# Designing a minibinder against CheW

The surface this binder covers is a patch of strands, a short stretch of helix and nearby loops on the chemotaxis protein CheW from Pirellulales. The binder is an 89-residue miniprotein. Every structure and outcome here is computed, with a model's prediction standing in for a binding experiment.

Target sequence: MSTVTDSVAFVASSEVQLATFYVGEMLLGLEIDKVQEINRCLDVTTVPHAPNWVRGVINLRGDVVTVVDIRTVLGLDRATVTKDSRNLIVNVSGELVGLCVDRIADIITVKYEDVIPPPPNISAMDERFFSGVFTGETDIVAILNLEAALESGK

Starting binder: MKKKKNKKLIKELKEVIKEFKKQGAVSMIYEDPDGNDHEIKDDLDEEIYENVQSFAADGNKIILYFLYEDEDDEDGDYKIIRIRLELKQ

Modelled complex:
Amino acid sequence: MSTVTDSVAFVASSEVQLATFYVGEMLLGLEIDKVQEINRCLDVTTVPHAPNWVRGVINLRGDVVTVVDIRTVLGLDRATVTKDSRNLIVNVSGELVGLCVDRIADIITVKYEDVIPPPPNISAMDERFFSGVFTGETDIVAILNLEAALESGK
Amino acid sequence: MKKKKNKKLIKELKEVIKEFKKQGAVSMIYEDPDGNDHEIKDDLDEEIYENVQSFAADGNKIILYFLYEDEDDEDGDYKIIRIRLELKQ
């Protein structure tokens, strides 16, 4: 005899998998389903008069993709590209955007019950750029609100 | 050099898969980045368990997530691999 009171076991969003990556000393995360691919193609074509948070554009299999400097978007100093730097190619409301990050980390599973609201001025960044914070055993992960960050970073 | 795996994760995953397989025959499906499904005939082995980064499970499916760094490729790209386990109909 089963009942509808088993709805808790059906909660499709009780957990989420995050792609994690470093920006400065902060460990950030994005829902893995928003990340299409990760590559080392950092030879961006600069765009004259582009805002300082835009690194330029790349050609990704025929598509022109804007690459942003996520450090600048979040109010940090622009990073020097290193051998560990990567572009996360993410889908933002149907458009592809490249996020230049300092280093890729692991894919992790996060329970929503373990996510707290971002505190004000999380590591000197505007808390509106984040949808939540997860505290793991050794690390704190700030979950990026991608649309908010890209809208407000202008 | 990133061979160290979370043994707790692997143990938990093995238990979840063992219980899942008690429900019936299981299909193993590679989900490519474009959203297409490709059935895999291989069985799970220790190499898969040792490389999994994370997994999601509910009563209907298990999704395994892998992150591979292609150190032998000049591009050095990362590959996100999604493998889904689901019950055969």

Each trial makes one or more replacements in the binder and is compared with the best design so far. At the outset, that is the starting binder, which the model cannot place reliably on CheW.

## The binder's long loop and third strand

Trial 1. What does D75E do? It lengthens an acidic side chain in the binder's long loop, at a position with no established target contacts.

Result: Predicted binding is essentially unchanged, and D75 stays. The placement remains uncertain, so one extra methylene with the same charge seems to make little difference.

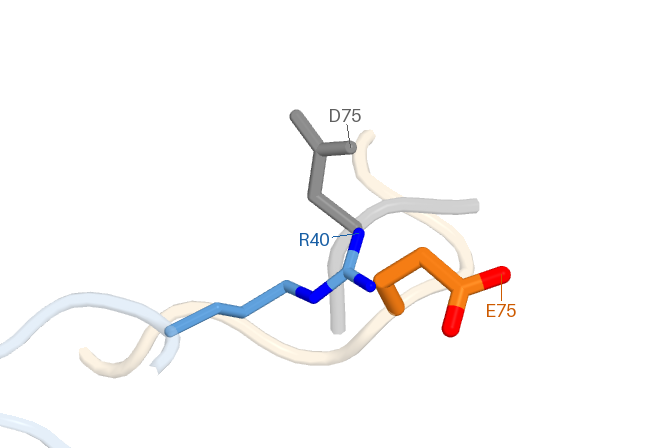
D75E near target R40, with the old binder laid onto the new pose; in all close-ups the old side chain is gray, the new one orange and target residues blue. Only one of the repeated predictions is pictured each time, with dashes for its possible hydrogen bonds; a bond that most other predictions lack is treated as absent in the text.

Trial 2. F55, in the binder's third strand, also has no established partner. How does F55V fare?

Result: Predicted affinity decreases, and F55 is kept. With neither design reliably docked, contacts cannot explain the loss.

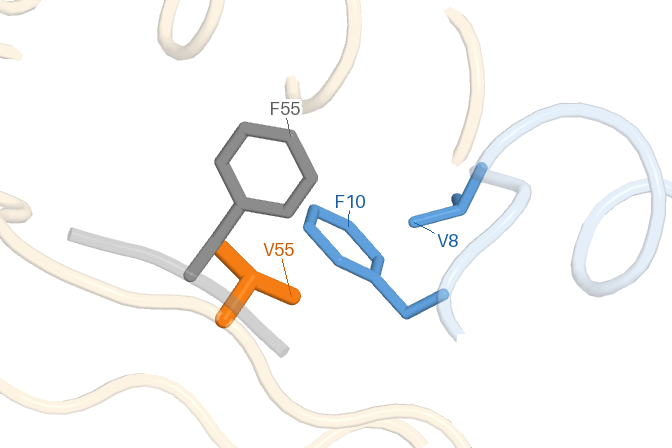
F55V, with target V8 and F10.

Trial 3. Next along that strand is A56, again without known contacts. What follows from the long, positive side chain of A56R?

Result: The variant is predicted to bind more tightly and becomes the best design so far. It now has a well-defined position on CheW, with R56 forming a salt bridge to target D33. Arginine can reach a carboxylate that alanine cannot, and this pairing probably helps anchor the binder.

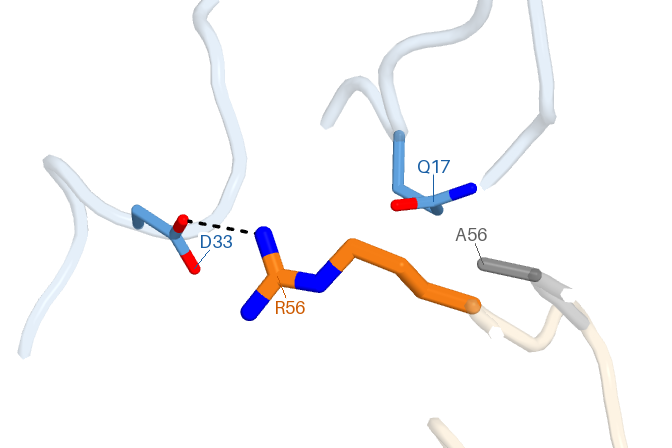
A56R, with target Q17 and D33.

## The target's nonpolar patch

Trial 4. I80, in the binder's fifth strand, rests against target I32, V35 and I38. What is the effect of I80Q?

Result: Predicted binding is weaker, so I80 stays. The model no longer settles on a placement. A polar amide among three hydrocarbon side chains would probably give up water without finding hydrogen-bond partners.

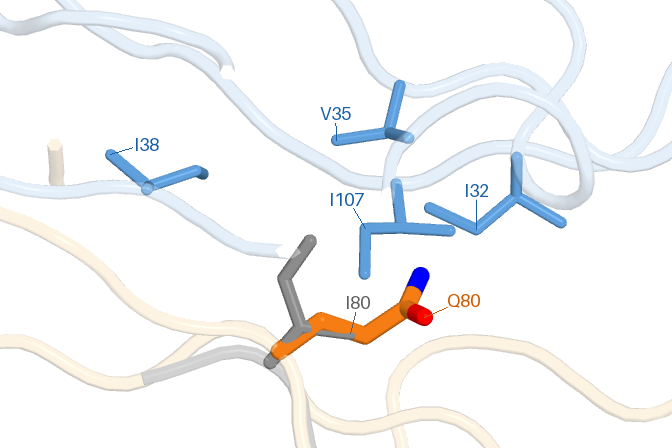
I80Q laid onto the earlier design's pose, with target I32, V35, I38 and I107.

Trial 5. L67, in the binder's fourth strand, lies against target I104 and I107. How does the smaller, still nonpolar L67V compare?

Result: This replacement is predicted to be harmful and is dropped. The docking becomes uncertain, perhaps because valine is too short to reach both isoleucines.

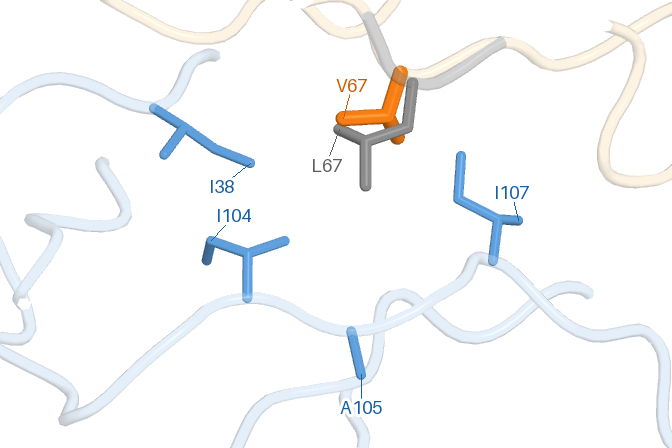
L67V, with target I38, I104, A105 and I107.

Trial 6. What happens with M1R+L67R+I80F? The binder's M1 has no lasting target contact, while L67 and I80 cover the nonpolar residues just described.

Result: Predicted affinity decreases sharply, and the set is discarded. No reliable arrangement remains. A charge at 67 may suit the target's isoleucines poorly, and a ring at 80 may crowd the patch, but their shares cannot be separated.

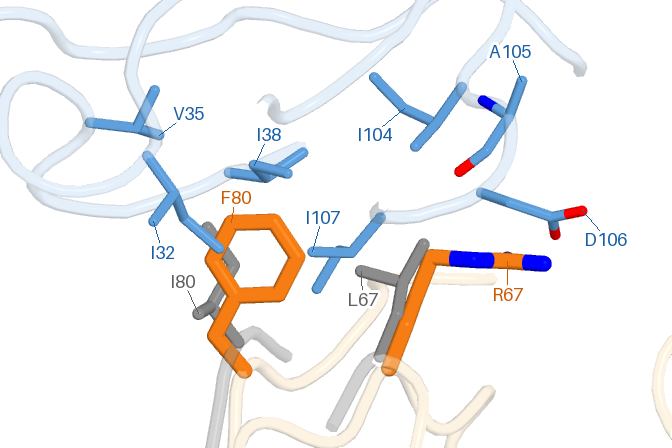
I80F and L67R, with target I32, V35, I38 and I104 to I107.

## Along the third strand and its neighbours

Trial 7. The binder's S54 touches target I107 and hydrogen-bonds to target T109. What does S54W change?

Result: The design is predicted to bind far more weakly, so serine stays. The complex loses its definition. Tryptophan removes the hydroxyl and is probably too bulky for this spot.

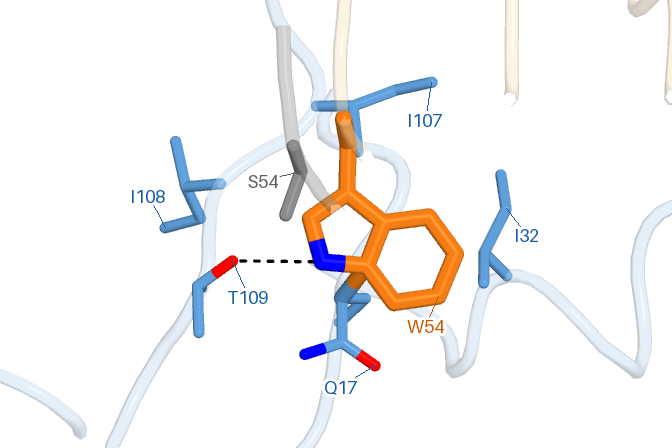
S54W, with target Q17, I32 and I107 to T109.

Trial 8. The binder's R56 forms the salt bridge with target D33. How does the polar, uncharged R56Q perform?

Result: Predicted binding is much weaker, and R56 is retained. As with alanine here, the model cannot place the binder with confidence. Together, the two comparisons suggest that arginine's charge and reach matter, and that polarity alone is insufficient.

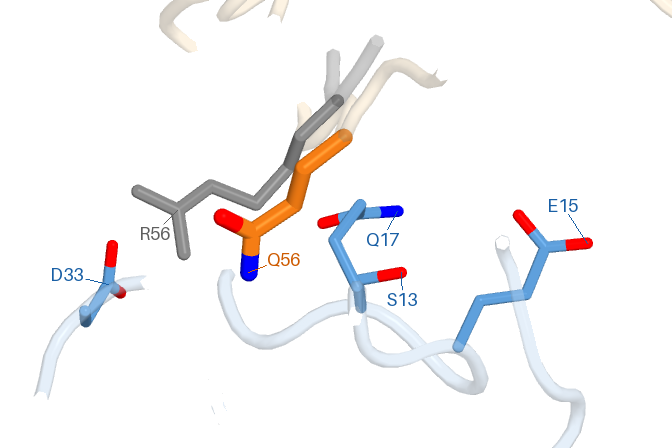
R56Q, with target S13, E15, Q17 and D33.

Trial 9. In the binder, N36 has no regular target partner, F55 makes a backbone hydrogen bond to target Q17, and F66 grazes target I107. What comes of N36D+F55V+F66I?

Result: The combination is predicted to be very harmful and is left behind. The docking is again unreliable. F55V was unfavorable alone and may contribute here. Losing two aromatic rings could disturb the binder's own fold, though this trial cannot show that.

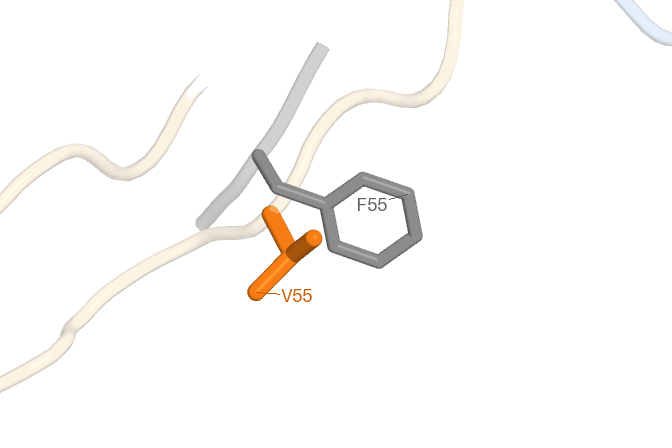
F55V, with no target residue close enough to be drawn.

Trial 10. The binder's Q53 hydrogen-bonds to the backbone of target I107. What is the effect of Q53F?

Result: Predicted affinity decreases greatly, so Q53 remains. The binder has no dependable placement. A phenyl ring cannot replace the amide's hydrogen bond, which probably helps align this strand with the target.

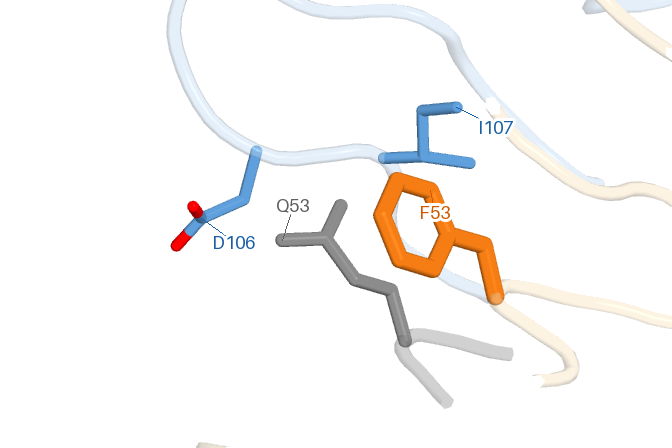
Q53F, with target D106 and I107.

## Around the target's arginines

Trial 11. D34, in a binder loop, lies against target R61 and forms a salt bridge with it. How does D34L fare?

Result: Binding is predicted to be far weaker, and D34 is kept. The model is unsure where the variant sits. Leucine is similar in shape to aspartate but uncharged, so the lost salt bridge is the likely cause.

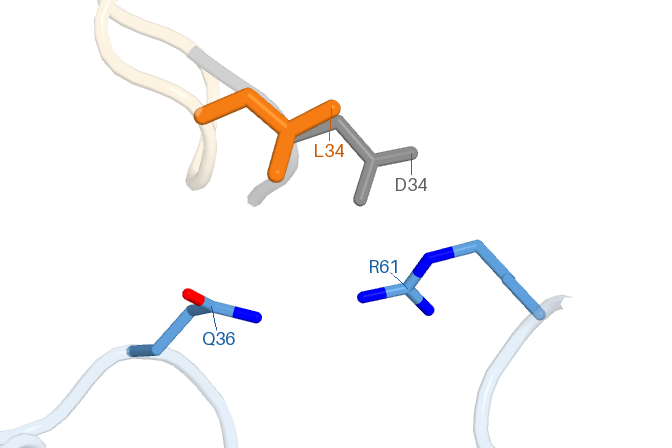
D34L, with target Q36 and R61.

Trial 12. What does A57F+E74I+D75P do? The binder's A57 has no persistent target contact, E74 makes a backbone hydrogen bond to target R40, and D75 brushes the same arginine.

Result: The variant is predicted to bind more weakly and is not carried forward. F57 finds no partner, and I74 and P75 only skim R40. Elsewhere, binder Y78 gains a backbone-to-backbone hydrogen bond with target I38, while binder P33 loses contact with target E37. Removing two acids near an arginine, or stiffening the loop with proline, may be responsible.

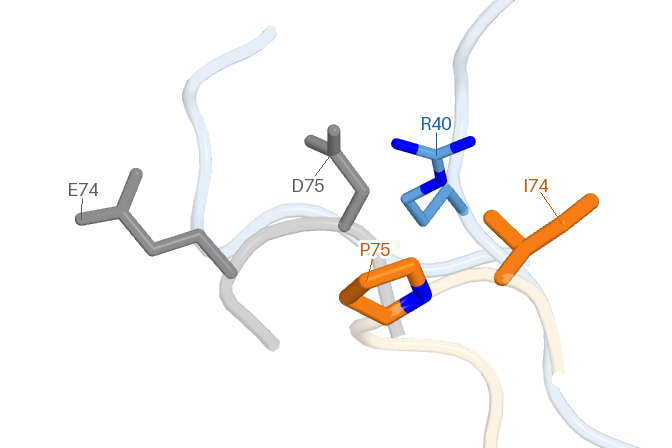
D75P and E74I, with target R40.

Trial 13. D58, in the binder's third strand, makes no consistent contact with CheW. What follows from D58A?

Result: Predicted affinity decreases, so D58 stays. The placement becomes doubtful, and the contacts offer no explanation.

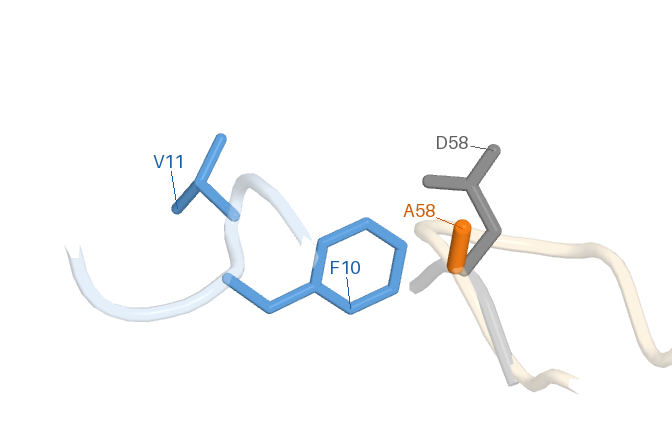
D58A laid onto the earlier design's pose, with target F10 and V11.

Trial 14. The binder's E69 forms a salt bridge with target R86, D77 touches target N39, and I80 covers target I32, V35 and I38. How does E69Q+D77W+I80W compare?

Result: Predicted binding is much weaker, and none of the three is kept. No trustworthy complex emerges. The lost salt bridge and the bulk of either tryptophan are all plausible causes.

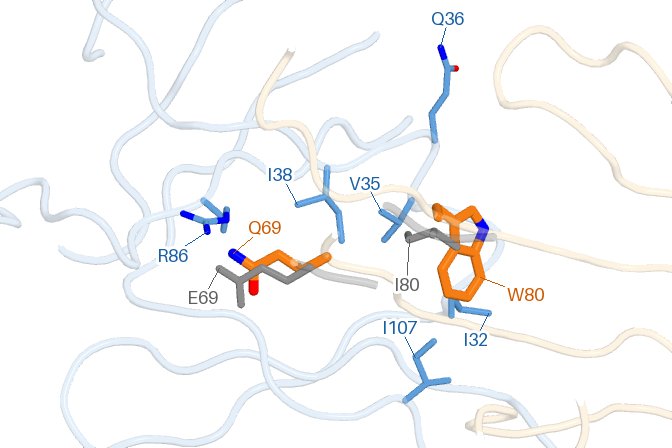
I80W and E69Q, with target I32, V35, Q36, I38, R86 and I107.

## The N-terminus, long loop and fifth strand

Trial 15. The binder's first residue has no stable target contact. What does M1F do?

Result: The replacement is predicted to be harmless but no real help, so M1 remains. F1 does not engage the target either, which probably explains the tie. A salt bridge appears between binder D77 and target R40 without a clear benefit.

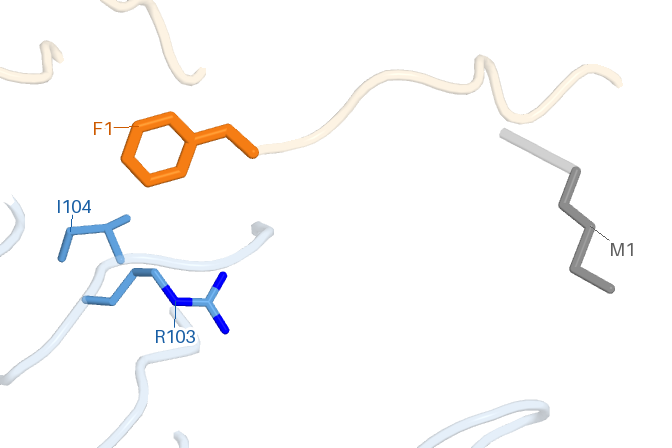
M1F, with the old binder laid onto the new pose and target R103 and I104 drawn.

Trial 16. The binder's D75 makes only glancing contact with target R40. What happens with D75W?

Result: Predicted affinity increases, making this the best design so far. W75 forms a backbone hydrogen bond to R40 and lies against target L42, T82 and K83. Binder E74 also gains contact with K83. The broad ring probably helps by reaching additional surface from a loop with room for it.

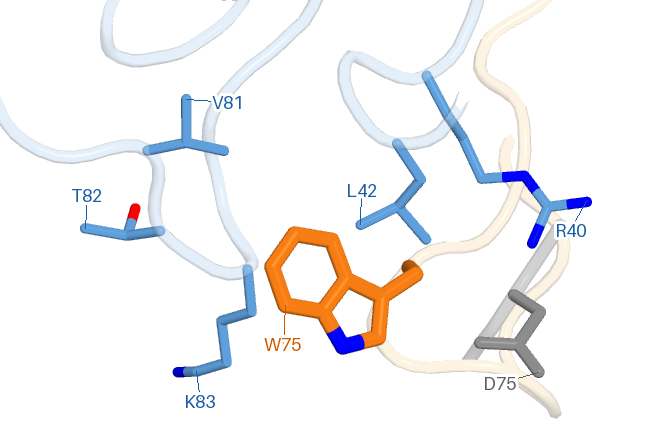
D75W, with target R40, L42, V81, T82 and K83.

Trial 17. How does K21R+F55Y+I80L fare? K21, in the binder's first helix, has no lasting target contact. F55 hydrogen-bonds through its backbone to target Q17, and I80 sits against target I32, V35 and I38.

Result: The design is predicted to bind more tightly, and all three replacements are carried forward. R21 stays off the target, Y55 and L80 keep their predecessors' partners, and binder E74 loses its contact with target K83. Leucine may fit the patch better, but the contacts do not explain the gain or single out a replacement.

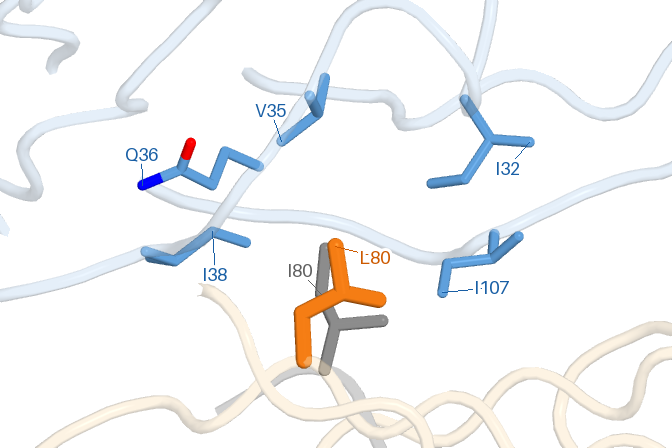
I80L, with target I32, V35, Q36, I38 and I107.

Trial 18. The binder's I17, also in the first helix, makes no regular target contact. W75 now touches target R40, T82 and K83, and Y78 rests on target I38, R86 and I104. What is the effect of I17V+W75D+Y78I?

Result: Predicted binding is stronger, and the set is kept. V17 has no target partner, the restored D75 makes a backbone hydrogen bond to R40, and I78 meets the same three residues as tyrosine did. Binder Q53 loses its packing against target I107 but still hydrogen-bonds to it. A compact aliphatic side chain at 78 may suit the target's isoleucines, although no trial isolates it. Tryptophan at 75, helpful earlier, is evidently not essential in this combination.

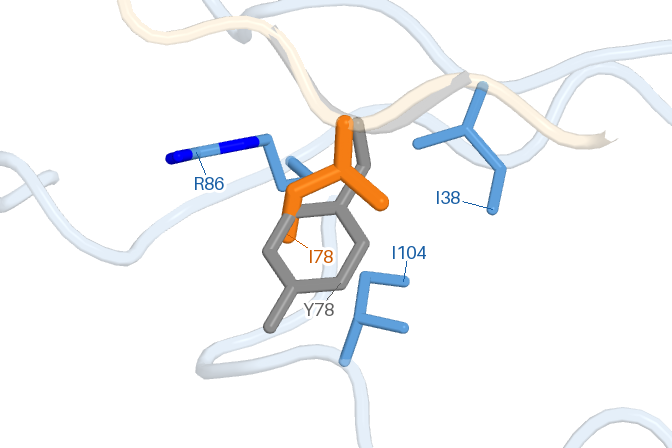
Y78I, with target I38, R86 and I104.

## What CheW wants from a binder

The best design overall comes from trial 18 and carries I17V+K21R+F55Y+A56R+Y78I+I80L. It is predicted to bind far more tightly than the starting binder, with a confidently modelled interface.

Final binder: MKKKKNKKLIKELKEVVKEFRKQGAVSMIYEDPDGNDHEIKDDLDEEIYENVQSYRADGNKIILYFLYEDEDDEDGDIKLIRIRLELKQ

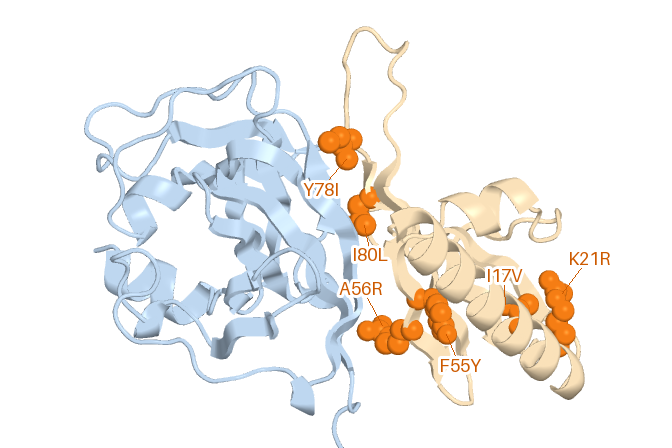
The final complex, with the target pale blue, the binder pale orange and side chains that differ from the start shown as orange spheres.

The predictions favor a nonpolar center with medium-sized aliphatic side chains. Binder L80 covers target I32 and V35, I78 meets target I38, R86 and I104, and L67 lies against target D106 and I107. Binder Y65 adds contact with target Q17, I32 and I107, though it was never varied.

Around that center, they favor specific polar partners: arginine at binder 56 for target D33, aspartate at 34 for target R61, glutamine at 53 for the backbone of target I107, and a small serine at 54 for target T109. An aromatic residue is preferred to valine at 55. The binder's R82, also untested, hydrogen-bonds to the backbone of target I32, V35 and Q36. The long loop beside target R40 is more forgiving, with position 75 accepting either aspartate or tryptophan.

The predictions argue against removing the charges at binder 34, 56 or 58, placing bulky rings at 53 or 54, shortening L67 and making 80 polar. Aromatic rings at 80 and arginine at 67 also look unfavorable, although they were tried only alongside other replacements.